# Designing a minibinder against a SiaC family domain

The target is a SiaC family regulatory phosphoprotein domain-containing protein from Crocinitomicaceae, possibly represented here by a single domain.

Target sequence: MNEFKTDGTPKTPSISGEVENGQISIKGICIPEDARNFFLPFRDWLLEFTEYTSNKINVEVDLEYFNTSTSNILLDVFKHLHRTAQSKEVSITWVYEEDDVDMKEVGEDYQIMVGDIIELKSKSILN

Its site comprises the loop residues Tyr65, Phe66 and Asn67 and a largely helical surface. That surface includes Arg36, a mostly polar stretch from Thr68 to Lys79, and an acid-rich stretch from Asp102 to Met113.

The 65-residue starting binder: SAEERRALAKELLREFRSYQLAAMRRLAQAMAESRDPDRARELEEGFFRYFEPQEKEIIELYDEQ

Predicted starting complex, target first:
Amino acid sequence: MNEFKTDGTPKTPSISGEVENGQISIKGICIPEDARNFFLPFRDWLLEFTEYTSNKINVEVDLEYFNTSTSNILLDVFKHLHRTAQSKEVSITWVYEEDDVDMKEVGEDYQIMVGDIIELKSKSILN
Amino acid sequence: SAEERRALAKELLREFRSYQLAAMRRLAQAMAESRDPDRARELEEGFFRYFEPQEKEIIELYDEQ
């Protein structure tokens, strides 16, 4: 199956999915006017990839901000990954800037809702 | 400049998130105390209907020239 890639814009994240190594990345700012439509190609790709792959699946979410409608879509993605984790090795890394207490708390809320497949990781502004 | 407006809009969005997060925790407590899944869904949907328009107004500042 093909790789997934979309380039970032000022309002939408870059998204990549590497099939051979199972590395998936969502990075940037995510404030699309129609979040469901923006994410539909990625959700379709992810559904196929999680059925296709025999590799570990590693998802990194590194968002500076995401709008309220995106939060529902991320929850659906994480629920799918949690179901996938019953038969495959899956990890999710929630990245937050070390001074962004609210983004850390959002990650903690996702951990409560979906489980310990989500790990929190702070990043320094200096790196 | 566009960069200055985006920086201001990002600051406003972070403050909005902080405000929204406190309300979300209160909502989560109310939903957990409810024994009716349909009522819990209604509370969640009402939360998003209330906050989404306010967030969109701030995002419009992000787009303005």

All structures and binding changes here are computational predictions, not experimental observations. Each candidate was built on the best design so far, the current lead, and compared with it. Substitutions always refer to the binder.

## I59A

Predicted binding was weaker with I59A, which shortened a hydrophobic side chain in the binder's second helix. Neither this candidate nor the starting design could be placed confidently on the target, so no contact could account for the difference.

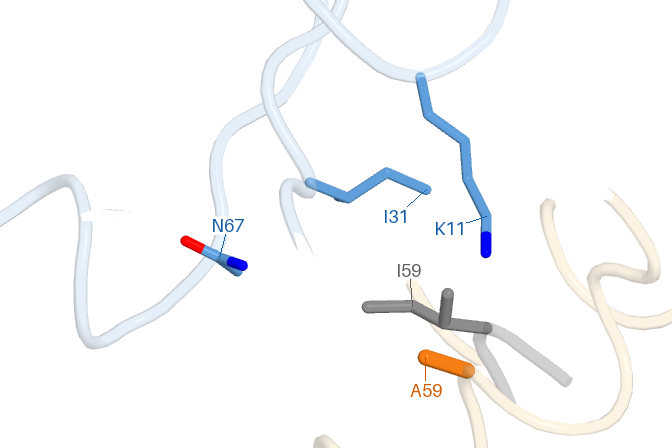
I59A, with the old side chain gray, the new one orange, and target Lys11, Ile31 and Asn67 blue. Throughout, dashed lines are the polar contacts of just the one model drawn; the text counts only contacts that most of the models share.

## L13F and Q20L

Together, L13F and Q20L were expected to hurt binding. They added an aromatic ring and replaced an amide with a hydrocarbon, both in the first helix. Docking remained uncertain, and their effects could not be separated.

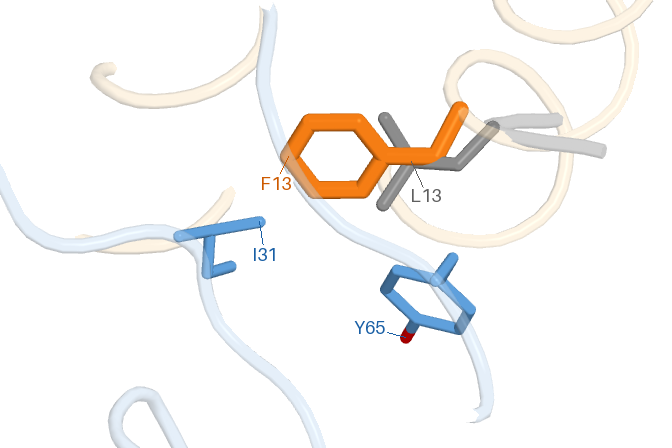
L13F, with target Ile31 and Tyr65.

## R6Y and F16L

R6Y with F16L was predicted to weaken binding. The first helix lost a positive charge at position 6 and a ring at position 16, but no reliable pose emerged to show which mattered.

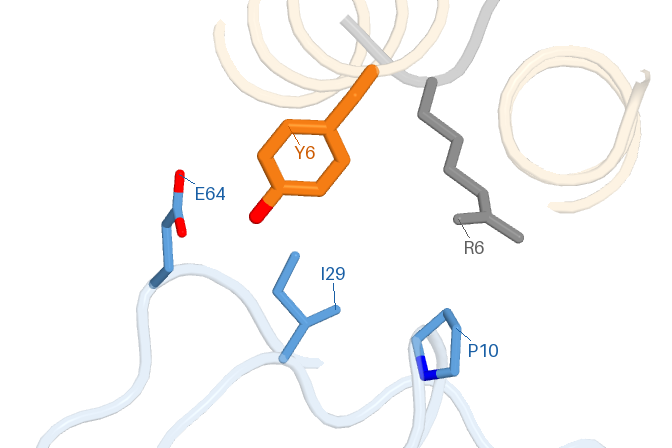
R6Y, with target Pro10, Ile29 and Glu64.

## L13I and E52Q

Combining L13I and E52Q reduced predicted binding. One substitution moved a side-chain branch closer to the backbone, and the other neutralized an acid in the second helix. The binder's placement was still unresolved.

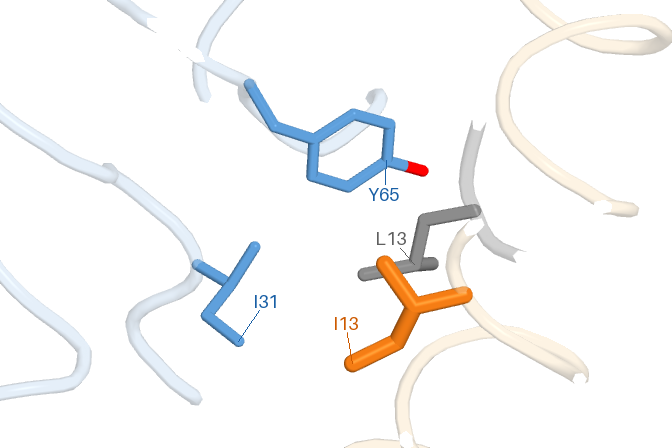
L13I, with target Ile31 and Tyr65.

## K10N and E55L

The pair K10N and E55L was predicted to be harmful. Each helix gave up a charge, and with no trustworthy interface, neither substitution could be singled out.

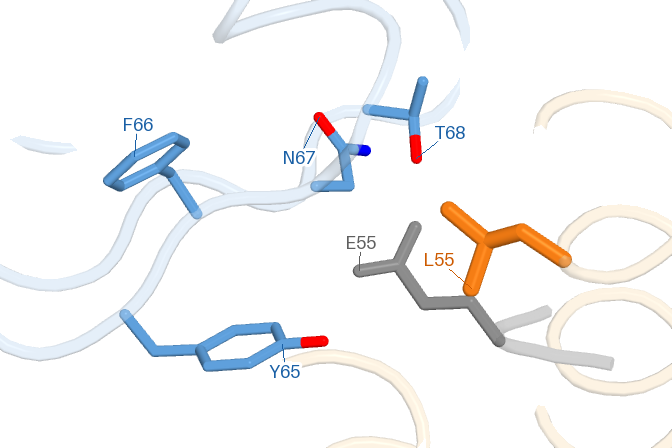
E55L, with target Tyr65, Phe66, Asn67 and Thr68.

## F48D

F48D was expected to hurt binding. Replacing a large aromatic group in the second helix with a short acid removed hydrophobic surface, although the docking was too uncertain to confirm that explanation.

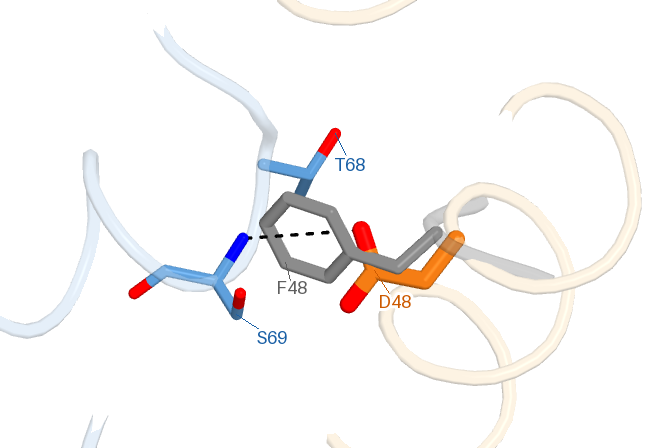
F48D, with target Thr68 and Ser69, and the old binder overlaid on the new pose.

## D63Q

With D63Q, predicted binding was weaker. An acid near the end of the second helix became a longer, neutral amide, and again there were no dependable contacts to interpret.

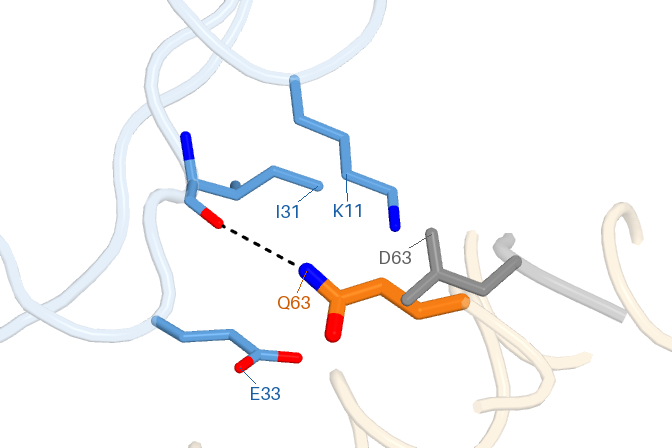
D63Q, with target Lys11, Ile31 and Glu33.

## L13I

On its own, L13I left predicted binding essentially unchanged, and the pose stayed uncertain. This suggested that E52Q had been the costly half of the earlier pair. The starting design remained the current lead.

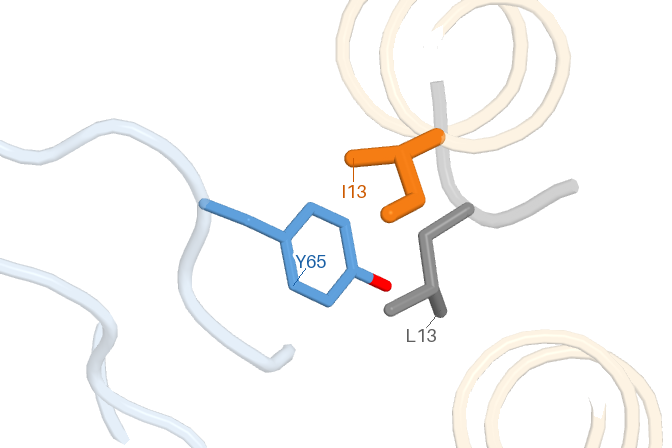
L13I, with target Tyr65.

## R14E and Q20L

R14E together with Q20L was predicted to strengthen binding greatly. The binder now adopted a definite pose, in which its Leu20 rested against target Thr68, a plausible match for threonine's methyl group. Binder Glu14, also in the first helix, made no lasting contact with the target.

Q20L had already appeared in an unfavorable pair with L13F, so leucine here did not guarantee a gain. The charge reversal might have contributed indirectly, but neither substitution was tested alone on the starting design. Both were carried forward in the new current lead.

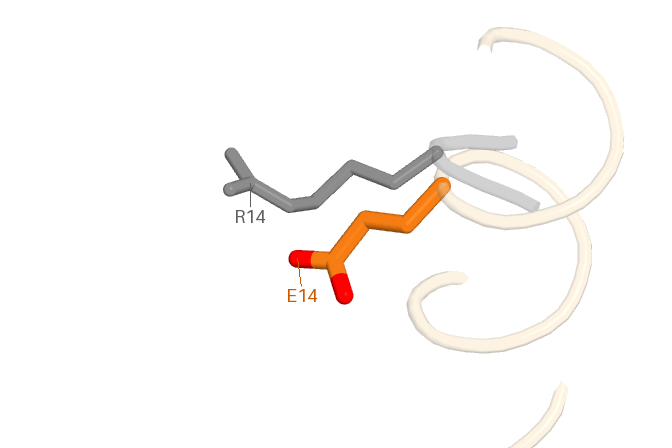
R14E, with the old binder overlaid on the new pose and no target residue near enough to draw.

## L20H

Predicted binding was much weaker after L20H. Leucine had packed against target Thr68, whereas with histidine the binder had no reliable placement. A flat, polar ring probably suited this spot less well than a branched hydrocarbon, so Leu20 stayed.

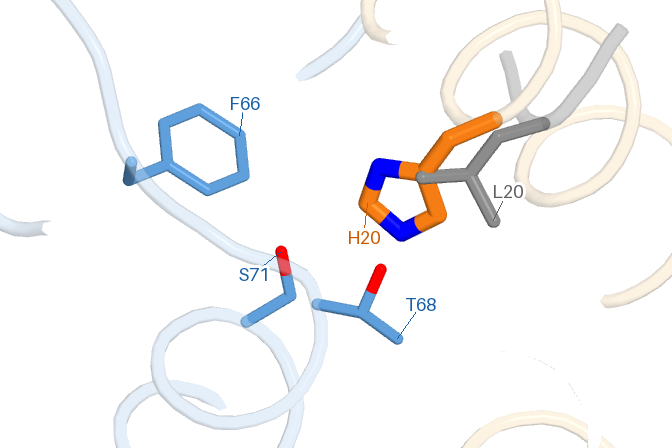
L20H, with target Phe66, Thr68 and Ser71.

## E44Q

E44Q improved predicted binding. In the second helix, Glu44 had formed a salt bridge with target Lys79, but it also lay close to the negatively charged target Asp76. Glutamine kept the packing against target Leu75 and hydrogen-bonded to target Asn72, Asp76 and Lys79. Because an amide can both donate and accept hydrogen bonds, it could partner an acid and a base alike. That, with the relief of repulsion, probably outweighed the lost salt bridge.

Contacts also changed elsewhere. Binder Leu21, Arg25 and Met31 gained packing against target Glu105, Ile112 and Leu75, respectively. Binder Met24 left target Tyr110, binder Phe48 left target Leu75, and binder Arg25 lost a backbone hydrogen bond involving target Asp109. This candidate became the current lead.

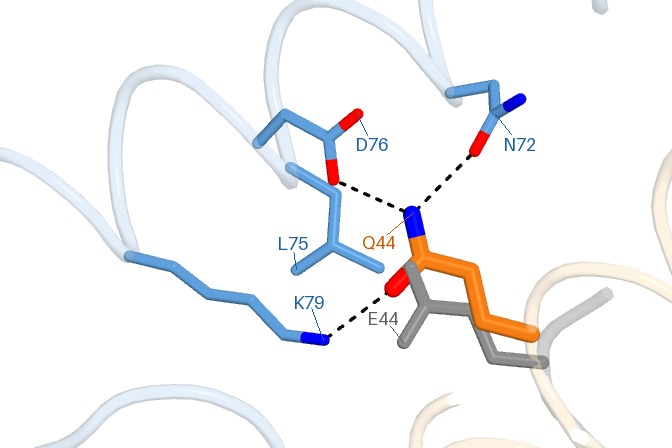
E44Q, with target Asn72, Leu75, Asp76 and Lys79.

## F48H

F48H was predicted to be very harmful. Binder Phe48 had lain across target Thr68, Ser71 and Asn72, and the histidine version no longer docked convincingly. A ring alone was apparently not enough: phenylalanine's larger, nonpolar face seemed to matter, even against polar neighbors.

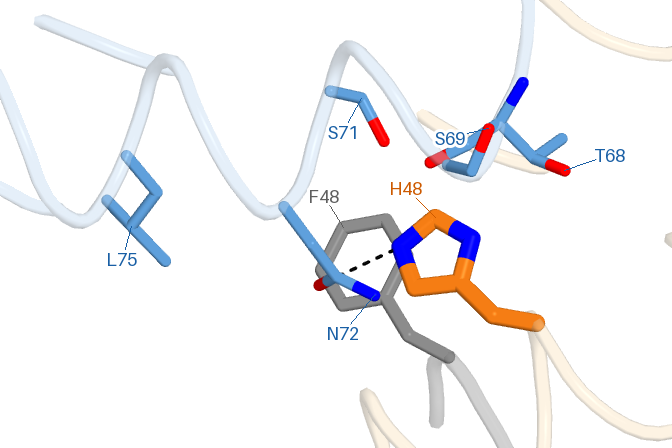
F48H, with target Thr68, Ser69, Ser71, Asn72 and Leu75.

## E55N

Predicted binding fell sharply with E55N. Binder Glu55 had packed against target Asn67 and Thr68, hydrogen-bonding to both the backbone and side chain of Thr68. With asparagine, the pose became uncertain. The shorter, neutral side chain probably could not reproduce those bonds, though length and charge were not tested separately.

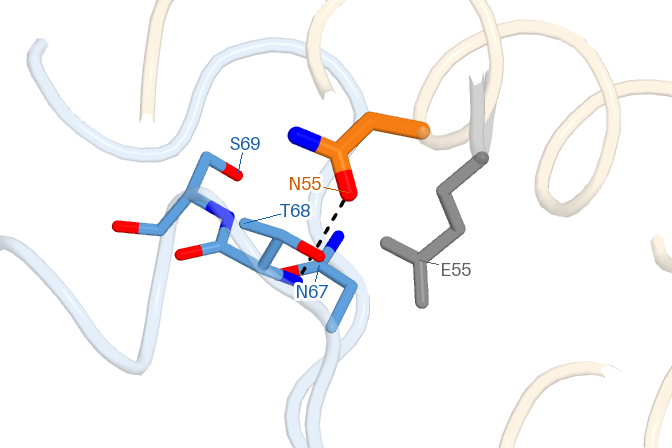
E55N, with target Asn67, Thr68 and Ser69.

## D63N

D63N was expected to help binding. Neither aspartate nor asparagine made persistent contact with the target, so the contacts did not explain the gain. Removing a negative charge was not a sufficient explanation either, since D63Q had been unfavorable in the starting design. Asn63 was kept in the current lead.

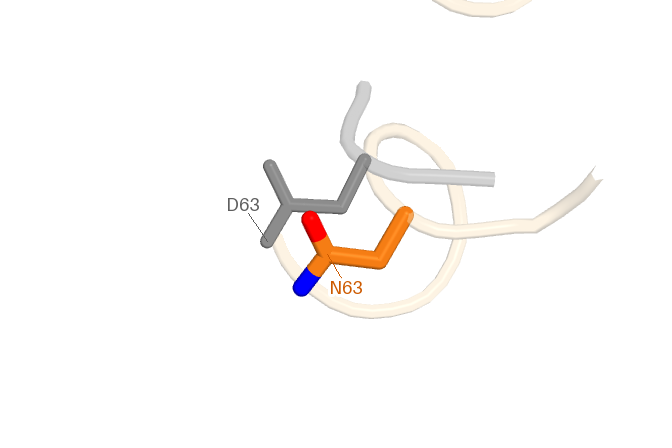
D63N, with no target residue near enough to draw.

## M24I

The substitution M24I was predicted to weaken binding substantially. Met24, in the binder's first helix, had packed against target Asp109, while isoleucine left the binder without a dependable pose. Both are hydrophobic, so shape was the likelier issue: methionine is long and flexible, whereas isoleucine is bulky near the backbone.

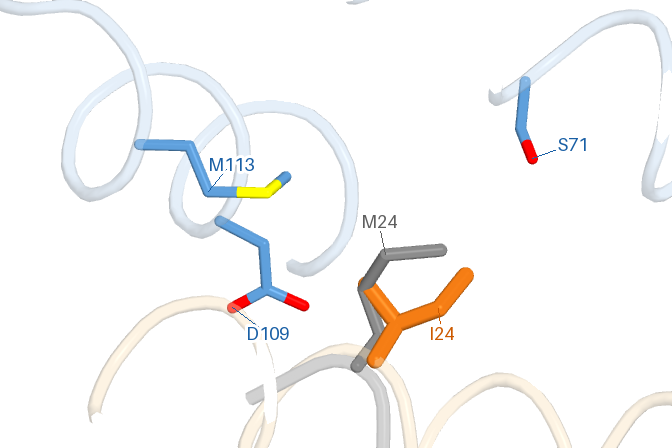
M24I, with target Ser71, Asp109 and Met113.

## L20S and F48R

L20S combined with F48R reduced predicted binding. Ser20 lost leucine's contact with target Thr68, while Arg48 still touched Thr68 but no longer packed against target Ser71 or Asn72.

The binder also shifted. Its Lys10 gained packing and a salt bridge with target Glu64, and its Leu13 met target Tyr65. Meanwhile, binder Arg17 lost its hydrogen bond to Tyr65, and binder Gln44 lost its contacts with target Leu75 and Asp76. The new contacts may explain why the decline was milder than with either histidine substitution. Neither change was retained.

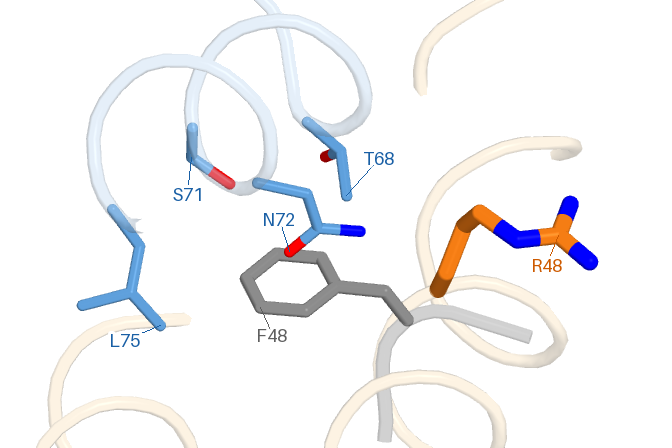
F48R, with target Thr68, Ser71, Asn72 and Leu75.

## What this target wants from a binder

The best design carried R14E, Q20L, E44Q and D63N. It had a confidently modelled interface and much stronger predicted binding than the start.

Final sequence: SAEERRALAKELLEEFRSYLLAAMRRLAQAMAESRDPDRARELQEGFFRYFEPQEKEIIELYNEQ

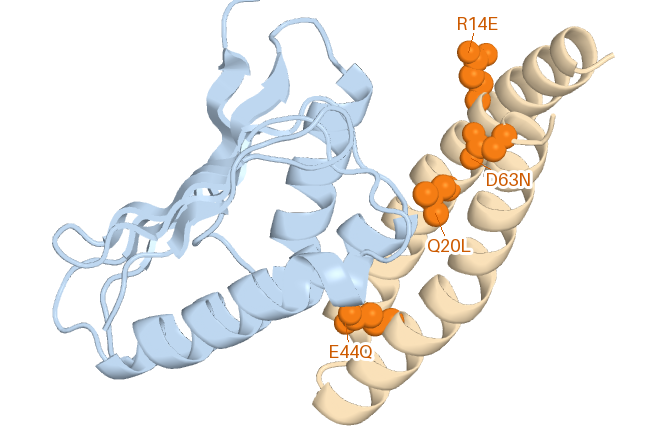
The final complex, with the target pale blue, the binder pale orange, and side chains that differ from the start as orange spheres.

The predictions favor surrounding target Thr68 with nonpolar packing from binder Leu20 and Phe48 and hydrogen bonds from binder Glu55. Binder Glu52 joined this cluster, forming a salt bridge with target Arg36 and a hydrogen bond with target Asn72. At binder position 44, the predictions favor a neutral amide that can engage both target Asp76 and Lys79. At position 24, they favor flexible methionine against target Asp109.

Other modelled contacts were never tested by substitution. Binder Arg17 hydrogen-bonded to target Tyr65 and the Phe66 backbone. Binder Arg25 formed salt bridges with target Glu105, Glu108 and Asp109, and binder Arg41 paired with target Asp76, despite lying near the like-charged Lys79. Binder Leu21 packed against target Asp102 and Glu105, while binder Ala28 and Met31 covered the region around target Ile112 and Met113.

The predictions argue against polar replacements at binder positions 20 and 48, an acid at 44, isoleucine at 24, and a shorter, neutral side chain at 55. Glu14 and Asn63 belonged to the favored design, but neither offered a contact to copy.